This target site poses a mixed chemical problem. Greasy leucines and alanines form a surface that a binder can cover with nonpolar side chains, but a histidine, lysines, arginines and glutamates surround them. A good binder must fill the greasy part without burying a charge there, and must meet the polar rim with suitable partners. The target is an HTH cro/C1-type domain-containing protein, from a family whose domains commonly bind DNA. The binder is a nanobody, a small single-domain antibody.

Every structure and binding outcome below was computed; none was measured in a laboratory.

Target sequence: MTVQQFDSIWDAIEDSPAEAANMKLRSELMIALKAHLSKAELSQSEAARLLGVTQPRISDLMRGKINLFALDALVNMAVAAGLRVELKVTSAG

Starting nanobody: DVQLQASGGGSVQAGGSLRLSCVASQNLSRFSLLGWYRQVPGSQRERVALILGGRTLYAGSVEGRFTISRDNAKNSIYLQMNNLKPEDSAVYYCRALSDDSYWGQGTQVTVSS

A model of the two together, with the target as the first chain:
């Protein structure tokens, strides 16, 4: 029987439903935001001007550096980009 | 199913003004980006002016001379073009972006020296 060592930070996140839900929401917002900016055909400097953030901040977003973005920051950026953000919460039933 | 109809083009002398209009068949609030683009035959379509999230962006060559605006009640976007130059001559296209990009049919602007 082989026992595999269990050291992943992702395993810790999976053991916390709140942290897993937060990560999922941030991922969804980041994916939507990246797709939208690409469809708009904006350069990173143009996106920075239009979103009111720095160009390095746009670079981090486009590179998928999700750990650098809090959920509220992604919501603010999505709204600034003209996206509608709607939250759906249901019972676990 | 979104229709955009551009109008307001024409011929003017250098230094003149024109106002382009683009009427959408649907409420402008459904679009995240509204804009005007222009194209000279044989060249790529270039961005002239955008509205995104309530902010505007202009091409450097038109900044200070052109103004993009919108009227939600009329489902319309506008481009006010002042101090026109011969190099502004092009077909101007309006654009609205949601999940898909929609384009107007174009309106010709011709500026003579």
């Amino acid at each position: 029987m082989t026992v595999q060592q269990f050291d992943s930070i992702w395993d810790a996140i999976e053991d916390s439903p709140a942290e897993a839900a937060n990560m999922k929401l941030r991922s969804e917002l980041m994916i939507a935001l990246k797709a939208h900016l690409s469809k708009a055909e904006l350069s990173q400097s143009e996106a920075a001007r239009l979103l009111g953030v720095t160009q390095p901040r746009i670079s981090d977003l486009m590179r998928g550096k999700i750990n650098l973005f809090a959920l509220d920051a992604l919501v603010n950026m999505a709204v600034a980009a003209g996206l509608r953000v709607e939250l759906k919460v249901t019972s676990a039933g | 199913d979104v229709q955009l109809q551009a109008s307001g083009g024409g011929s003017v002398q250098a230094g003149g003004s024109l106002r382009l209009s683009c009427v959408a068949s649907q409420n402008l609030s459904r679009f995240s980006l509204l804009g005007w683009y222009r194209q000279v035959p044989g060249s790529q379509r270039e961005r002239v002016a955008l509205i995104l999230g309530g902010r505007t962006l202009y091409a450097g060559s038109v900044e200070g001379r052109f103004t993009i605006s919108r009227d939600n009640a009329k489902n319309s976007i506008y481009l006010q073009m002042n101090n026109l130059k011969p190099e502004d001559s092009a077909v101007y296209y309006c654009r609205a972006l949601s999940d898909d990009s929609y384009w107007g049919q174009g309106t010709q602007v011709t500026v003579s020296s």

Residues are numbered sequentially along each chain. On the target, L37, A40, L42, L50, L51, A80 and A81 supplied the greasy surface, with H36, K39, E46, R49 and R84 around it. In the starting nanobody, L33, L52, L57 and L97 made nonpolar contacts, R47 formed a salt bridge with the target's E46, and R95 and D99 hydrogen-bonded to K39. The starting nanobody was the first "best design so far".

## Design 1: G53Y and L97G

The substitutions G53Y, in CDR2, and L97G, in CDR3, were predicted to make binding much worse, so the starting nanobody remained the best design so far. G53 had only skirted the target's A80 and G82, while L97 had covered H36, K39 and A40. The model gave no dependable placement for the new pair. Glycine at 97 has no side chain to cover that surface, which may have contributed, but the two effects cannot be separated.

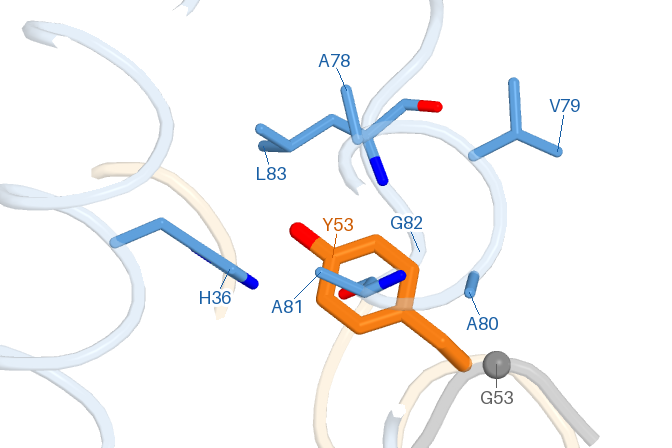
G53Y laid onto the earlier design's pose, old side chain gray and new one orange, near the target's H36, A80, A81 and G82 in blue. Each close-up shows one of several predicted models, with close polar atoms joined by dashes; some don't hold up in repeat predictions, and the text doesn't count them.

## Design 2: L52I and L57Y

Two CDR2 substitutions, L52I and L57Y, were expected to hurt binding, and the best design so far was kept. L52 had rested against the target's L50 and A81, and L57 against E46 and L50. No trustworthy arrangement emerged for I52 and Y57. Tyrosine is bulkier and more polar than leucine, a possible reason for the loss, though isoleucine may share the blame.

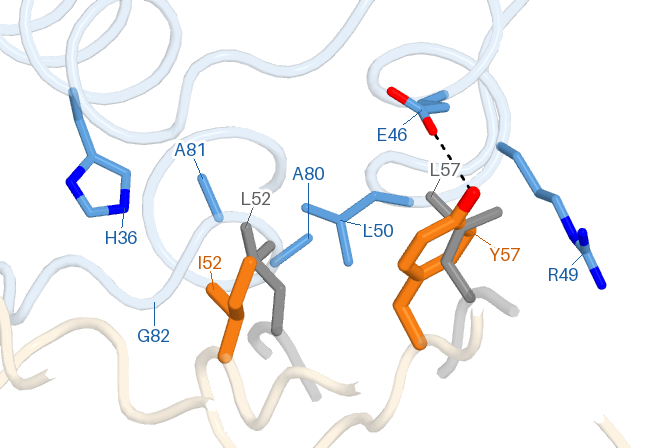
L52I and L57Y near the target's E46, R49, L50 and A81.

## Design 3: S32R

S32R, in CDR1, was predicted to bind much worse, leaving the best design so far in place. The small S32 had hydrogen-bonded to the target's H36 and lain against G82. With R32, the predicted interface could not be trusted in detail. A large, charged side chain was probably a poor replacement for a small one here.

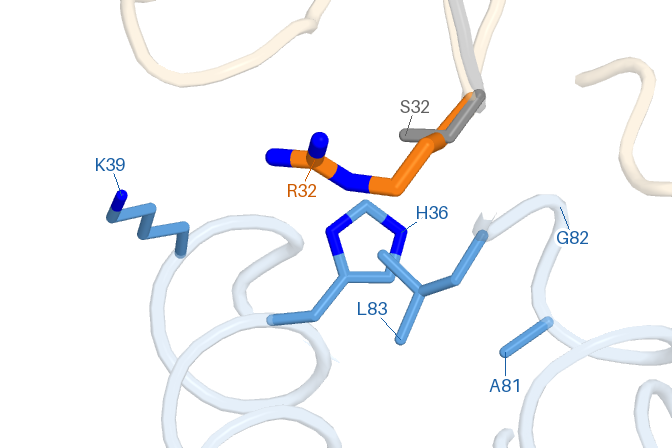
S32R laid onto the earlier design's pose, near the target's H36, K39, A81 and G82.

## Design 4: L52F

Replacing L52 with phenylalanine was expected to leave binding about the same, and L52 was retained. F52 kept the contacts with the target's L50 and A81 and added L37 and L42. The wider contact brought no predicted gain, and the contacts do not show why. Both side chains are nonpolar, which may explain why the exchange was tolerated.

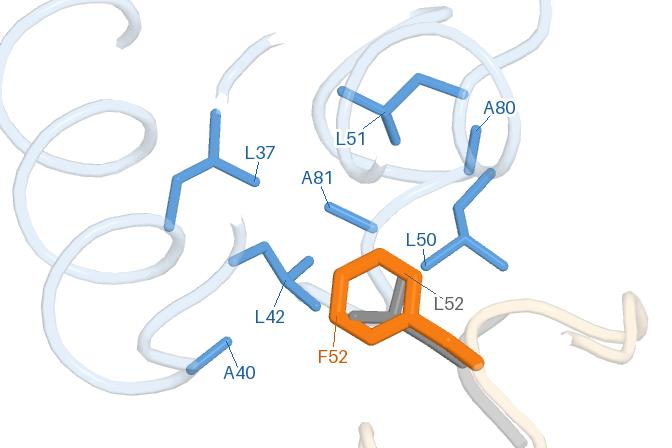
L52F near the target's L37, L42, L50 and A81.

## Design 5: S32G and R55G

S32G, in CDR1, and R55G, in CDR2, were together predicted to bind better, and both were carried forward in a new best design so far. The contacts alone would not have suggested this. S32 gave up its hydrogen bond to the target's H36, and G32 only grazed H36, A81 and G82. R55 had lain against L50, which G55 scarcely reached. Removing a charged side chain from beside a greasy leucine may have helped, but the pair does not reveal which substitution mattered.

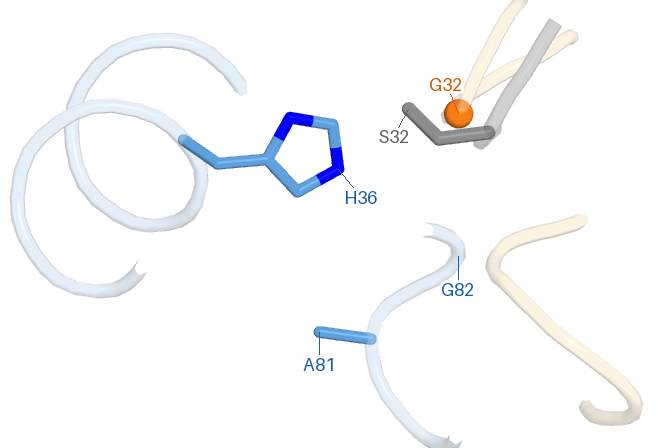
S32G near the target's H36, A81 and G82.

## Design 6: R30N and L52M

R30N, in CDR1, and L52M, in CDR2, were expected to help, and this pair joined S32G and R55G in the best design so far. R30 had made no lasting contact; N30 came just within reach of the target's R84. M52 touched L37, L42, L50 and A81, the same set that F52 had reached without a gain. Nearby, S29 gained two hydrogen bonds to R84, one from its backbone, and the binder's L50 met the target's L50. Removing R30's positive charge from the neighborhood of R84 may have eased repulsion, though M52 could also have contributed.

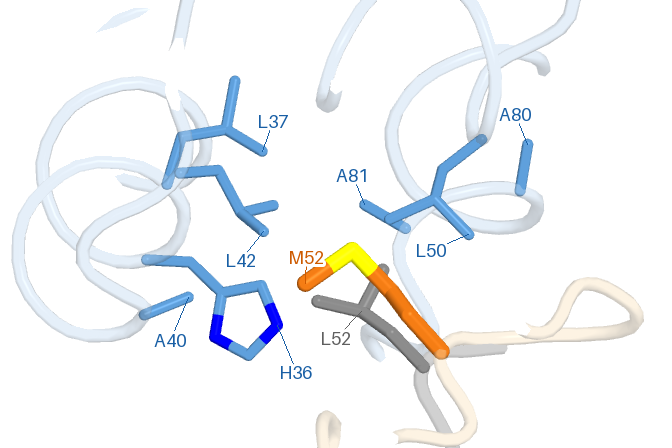
L52M near the target's L37, L42, L50 and A81.

## Design 7: L57W

With tryptophan in place of L57, the nanobody was predicted to bind worse, and L57 stayed. L57 had by now reached the target's E46, R49 and L50. W57 gained a hydrogen bond to E46 and still covered E46 and L50, but lost R49, while the binder's L50 lost its contact with the target's L50. The larger aromatic side chain may have fitted this spot less well.

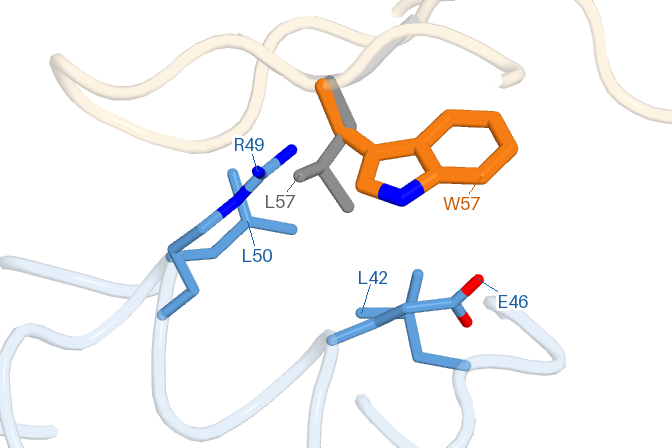
L57W near the target's L42, E46, R49 and L50.

## Design 8: G54I

The CDR2 substitution G54I was predicted to make no real difference, and it was not carried forward. G54 had only brushed the target's A80, and I54 made no lasting contact at all. Elsewhere M52 gained contact with H36, while S29 lost one of its two hydrogen bonds to R84. A position so little involved in the interface would be expected to matter little.

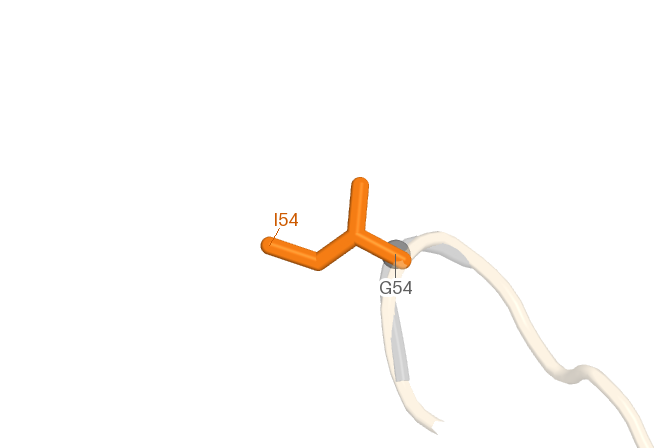
G54I, with no target residue close enough to be drawn.

## Design 9: L33I and R95Q

L33I, in CDR1, and R95Q, in CDR3, were expected to hurt binding badly, so neither was kept. I33 still covered the target's A40 and added H36. R95, however, had hydrogen-bonded to the backbone of K39, and Q95 made no steady contact. R47 gained a hydrogen bond to the backbone of A40 and M52 reached L51, but L57 lost R49 and L97 lost H36. The missing hydrogen bond at 95 is a plausible cause, not an isolated one.

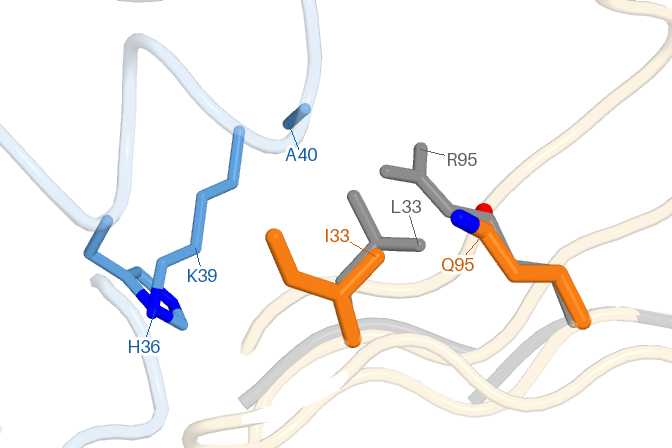
L33I and R95Q near the target's H36, K39 and A40.

## Design 10: M52Y

M52Y was predicted to bind much worse, and M52 was retained. M52 had covered the target's L37, L42, L50 and A81; Y52 kept only L42 and L50. S29 also lost its backbone hydrogen bond to R84, and the binder's L50 lost its contact with the target's L50. Tyrosine's polar hydroxyl may suit this greasy surface poorly, which would fit with phenylalanine having been tolerated earlier.

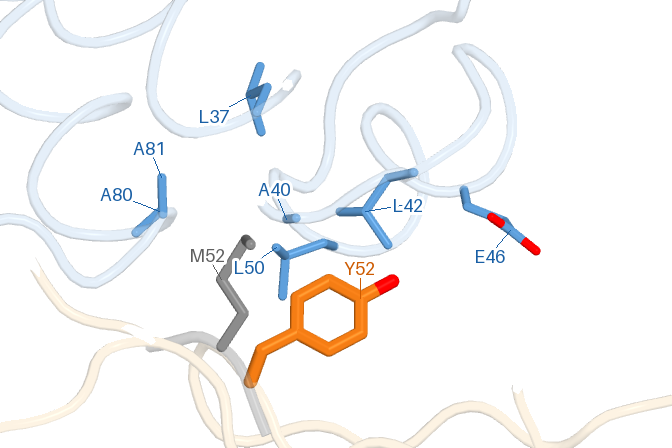
M52Y near the target's L37, L42, L50 and A81.

## Design 11: G55W and D99K

Together, G55W in CDR2 and D99K in CDR3 were predicted to make binding much worse, and the best design so far did not change. G55 had made only slight contact with the target's L50, while D99 had hydrogen-bonded to K39 through its backbone. The new pair's placement was too uncertain to interpret. K99 would bring a positive charge towards the positively charged K39, a likely source of repulsion, but W55 may also have done harm.

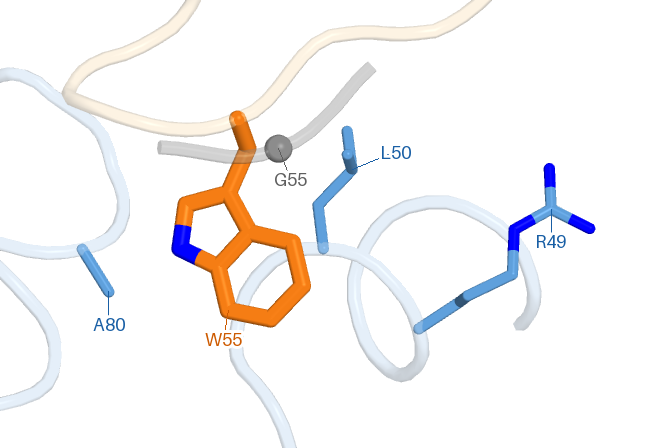
G55W near the target's R49, L50 and A80.

## Design 12: L33K and L57I

L33K, in CDR1, and L57I, in CDR2, were expected to hurt binding greatly, and both leucines stayed. L33 had rested on the target's A40, and L57 on E46, R49 and L50. No reliable contacts could be read for the replacements. Lysine's charge is a poor match for nonpolar A40, which may account for part of the loss; the share due to I57 is unknown.

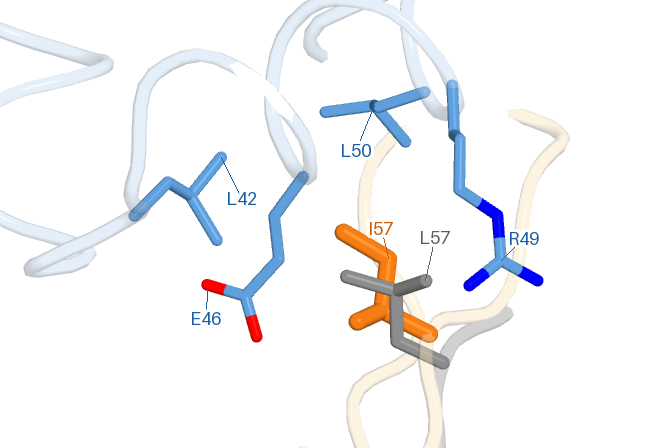
L57I near the target's L42, E46, R49 and L50.

## Design 13: G55R and L97A

Restoring arginine at 55 while shortening L97 to alanine was predicted to bind worse, so G55 and L97 were kept. R55 again lay against the target's L50, but A97 only grazed K39, where L97 had covered H36, K39 and A40. R47 gained a hydrogen bond to the backbone of A40, M52 touched A40, and R95 lay against K39. In exchange, S29 lost one hydrogen bond to R84, and the binder's L50 lost the target's L50. Alanine's smaller nonpolar surface may explain some of the loss.

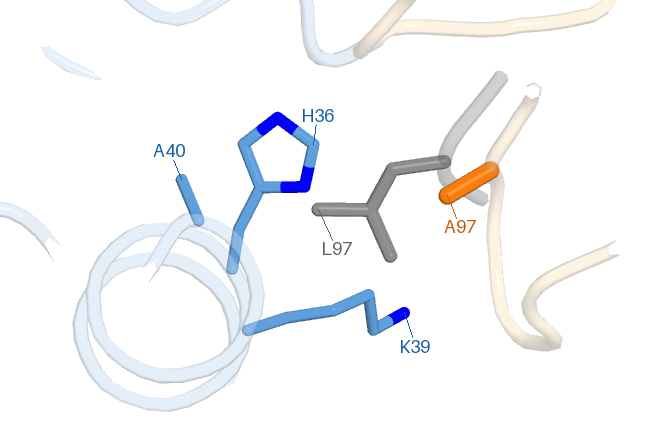
L97A near the target's H36, K39 and A40.

## Design 14: S29I

S29I, in CDR1, was expected to leave binding about the same, and S29 was retained. Both hydrogen bonds from S29 to the target's R84 disappeared, and I29 hardly met that residue. M52 also lost L37, and L57 lost R49. The contacts would suggest a loss, so they do not explain this result; perhaps the bonds to R84 contributed little to predicted binding.

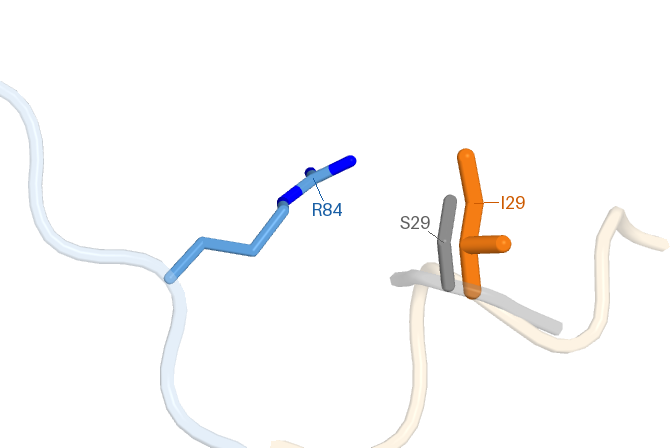
S29I near the target's R84.

## Design 15: G55W and L97P

G55W, in CDR2, and L97P, in CDR3, were predicted to bind much worse as a pair, and the best design so far stood. G55 had scarcely touched the target's L50, whereas L97 had covered H36, K39 and A40. Once more, the model offered no firm placement. Proline is smaller than leucine and more rigid, so it may have covered this surface less well, but W55 cannot be ruled out as the cause.

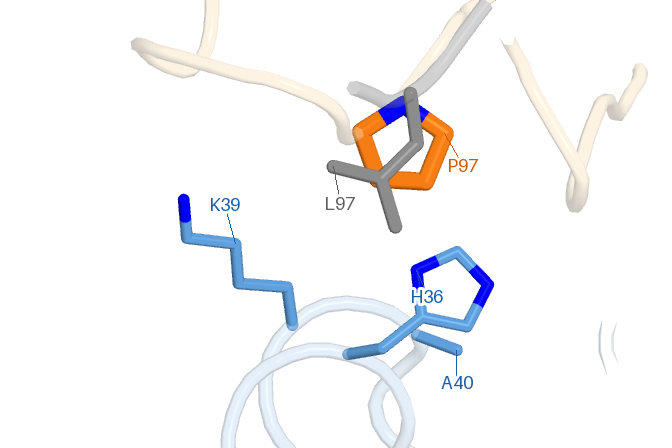
L97P near the target's H36, K39 and A40.

## Design 16: L33T

Threonine in place of L33 was predicted to bind better, and L33T was carried forward into a new best design so far. L33 had rested on the target's A40; T33 instead formed a hydrogen bond to H36. A small polar side chain may suit the histidine better than a purely greasy one.

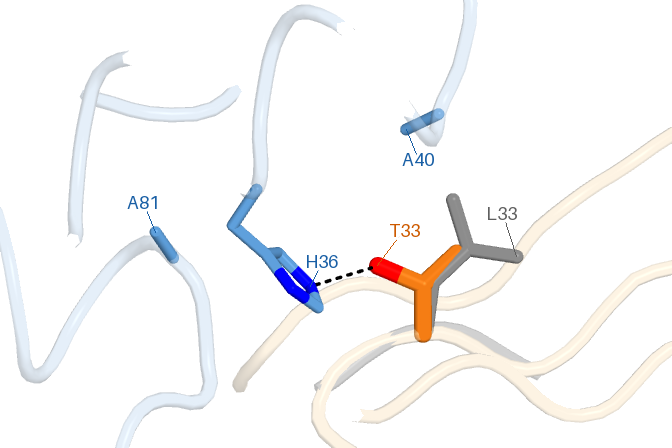
L33T near the target's H36, A40 and A81.

## The final design

The overall best was this last design, which carried R30N, S32G, L33T, L52M and R55G. It was predicted to bind much better than the starting nanobody, with moderate confidence in its modelled interface. Whether it binds in reality is unknown.

Final nanobody: DVQLQASGGGSVQAGGSLRLSCVASQNLSNFGTLGWYRQVPGSQRERVALIMGGGTLYAGSVEGRFTISRDNAKNSIYLQMNNLKPEDSAVYYCRALSDDSYWGQGTQVTVSS

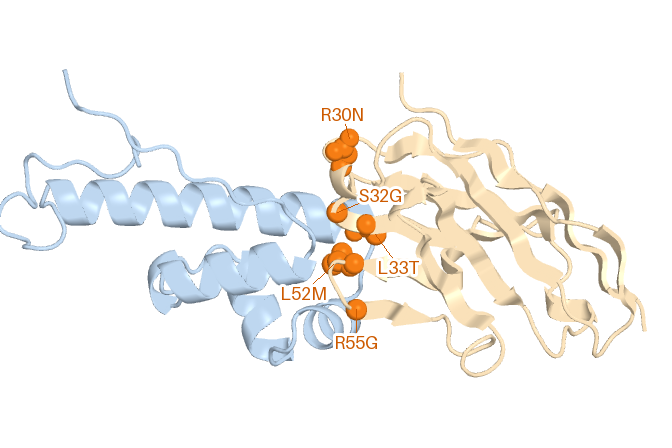
The whole final complex, target pale blue and binder pale orange, with the side chains that differ from the start as orange spheres.

## What this target wants from a binder

The predictions favor a nonpolar side chain at binder position 52, facing the target's L37, L42, L50 and A81. Methionine served there in the final design, although it arrived together with R30N; phenylalanine was tolerated, and tyrosine was harmful. Leucine was favored at 57, beside E46 and L50: tryptophan was worse on its own, and tyrosine and isoleucine were worse in pairs. Leucine was also favored at 97, over H36, K39 and A40, since glycine, alanine and proline all accompanied losses, though never alone.

On the polar side, threonine at 33 suited H36. R95, which hydrogen-bonded to the backbone of K39, seems worth keeping, as does D99 near the same lysine, but each was tested only alongside another substitution. R47 paired with the oppositely charged E46 and was never varied. Position 32 seems to want something small, since arginine was harmful there. Glycine at 55 looks preferable to arginine or tryptophan, with the caution that every test there was a paired one. Positions 29 and 54 tolerated isoleucine, so they look less critical.

Above all, the predictions advise against placing charge or extra polarity on the greasy surface, and against judging a design by its number of contacts alone.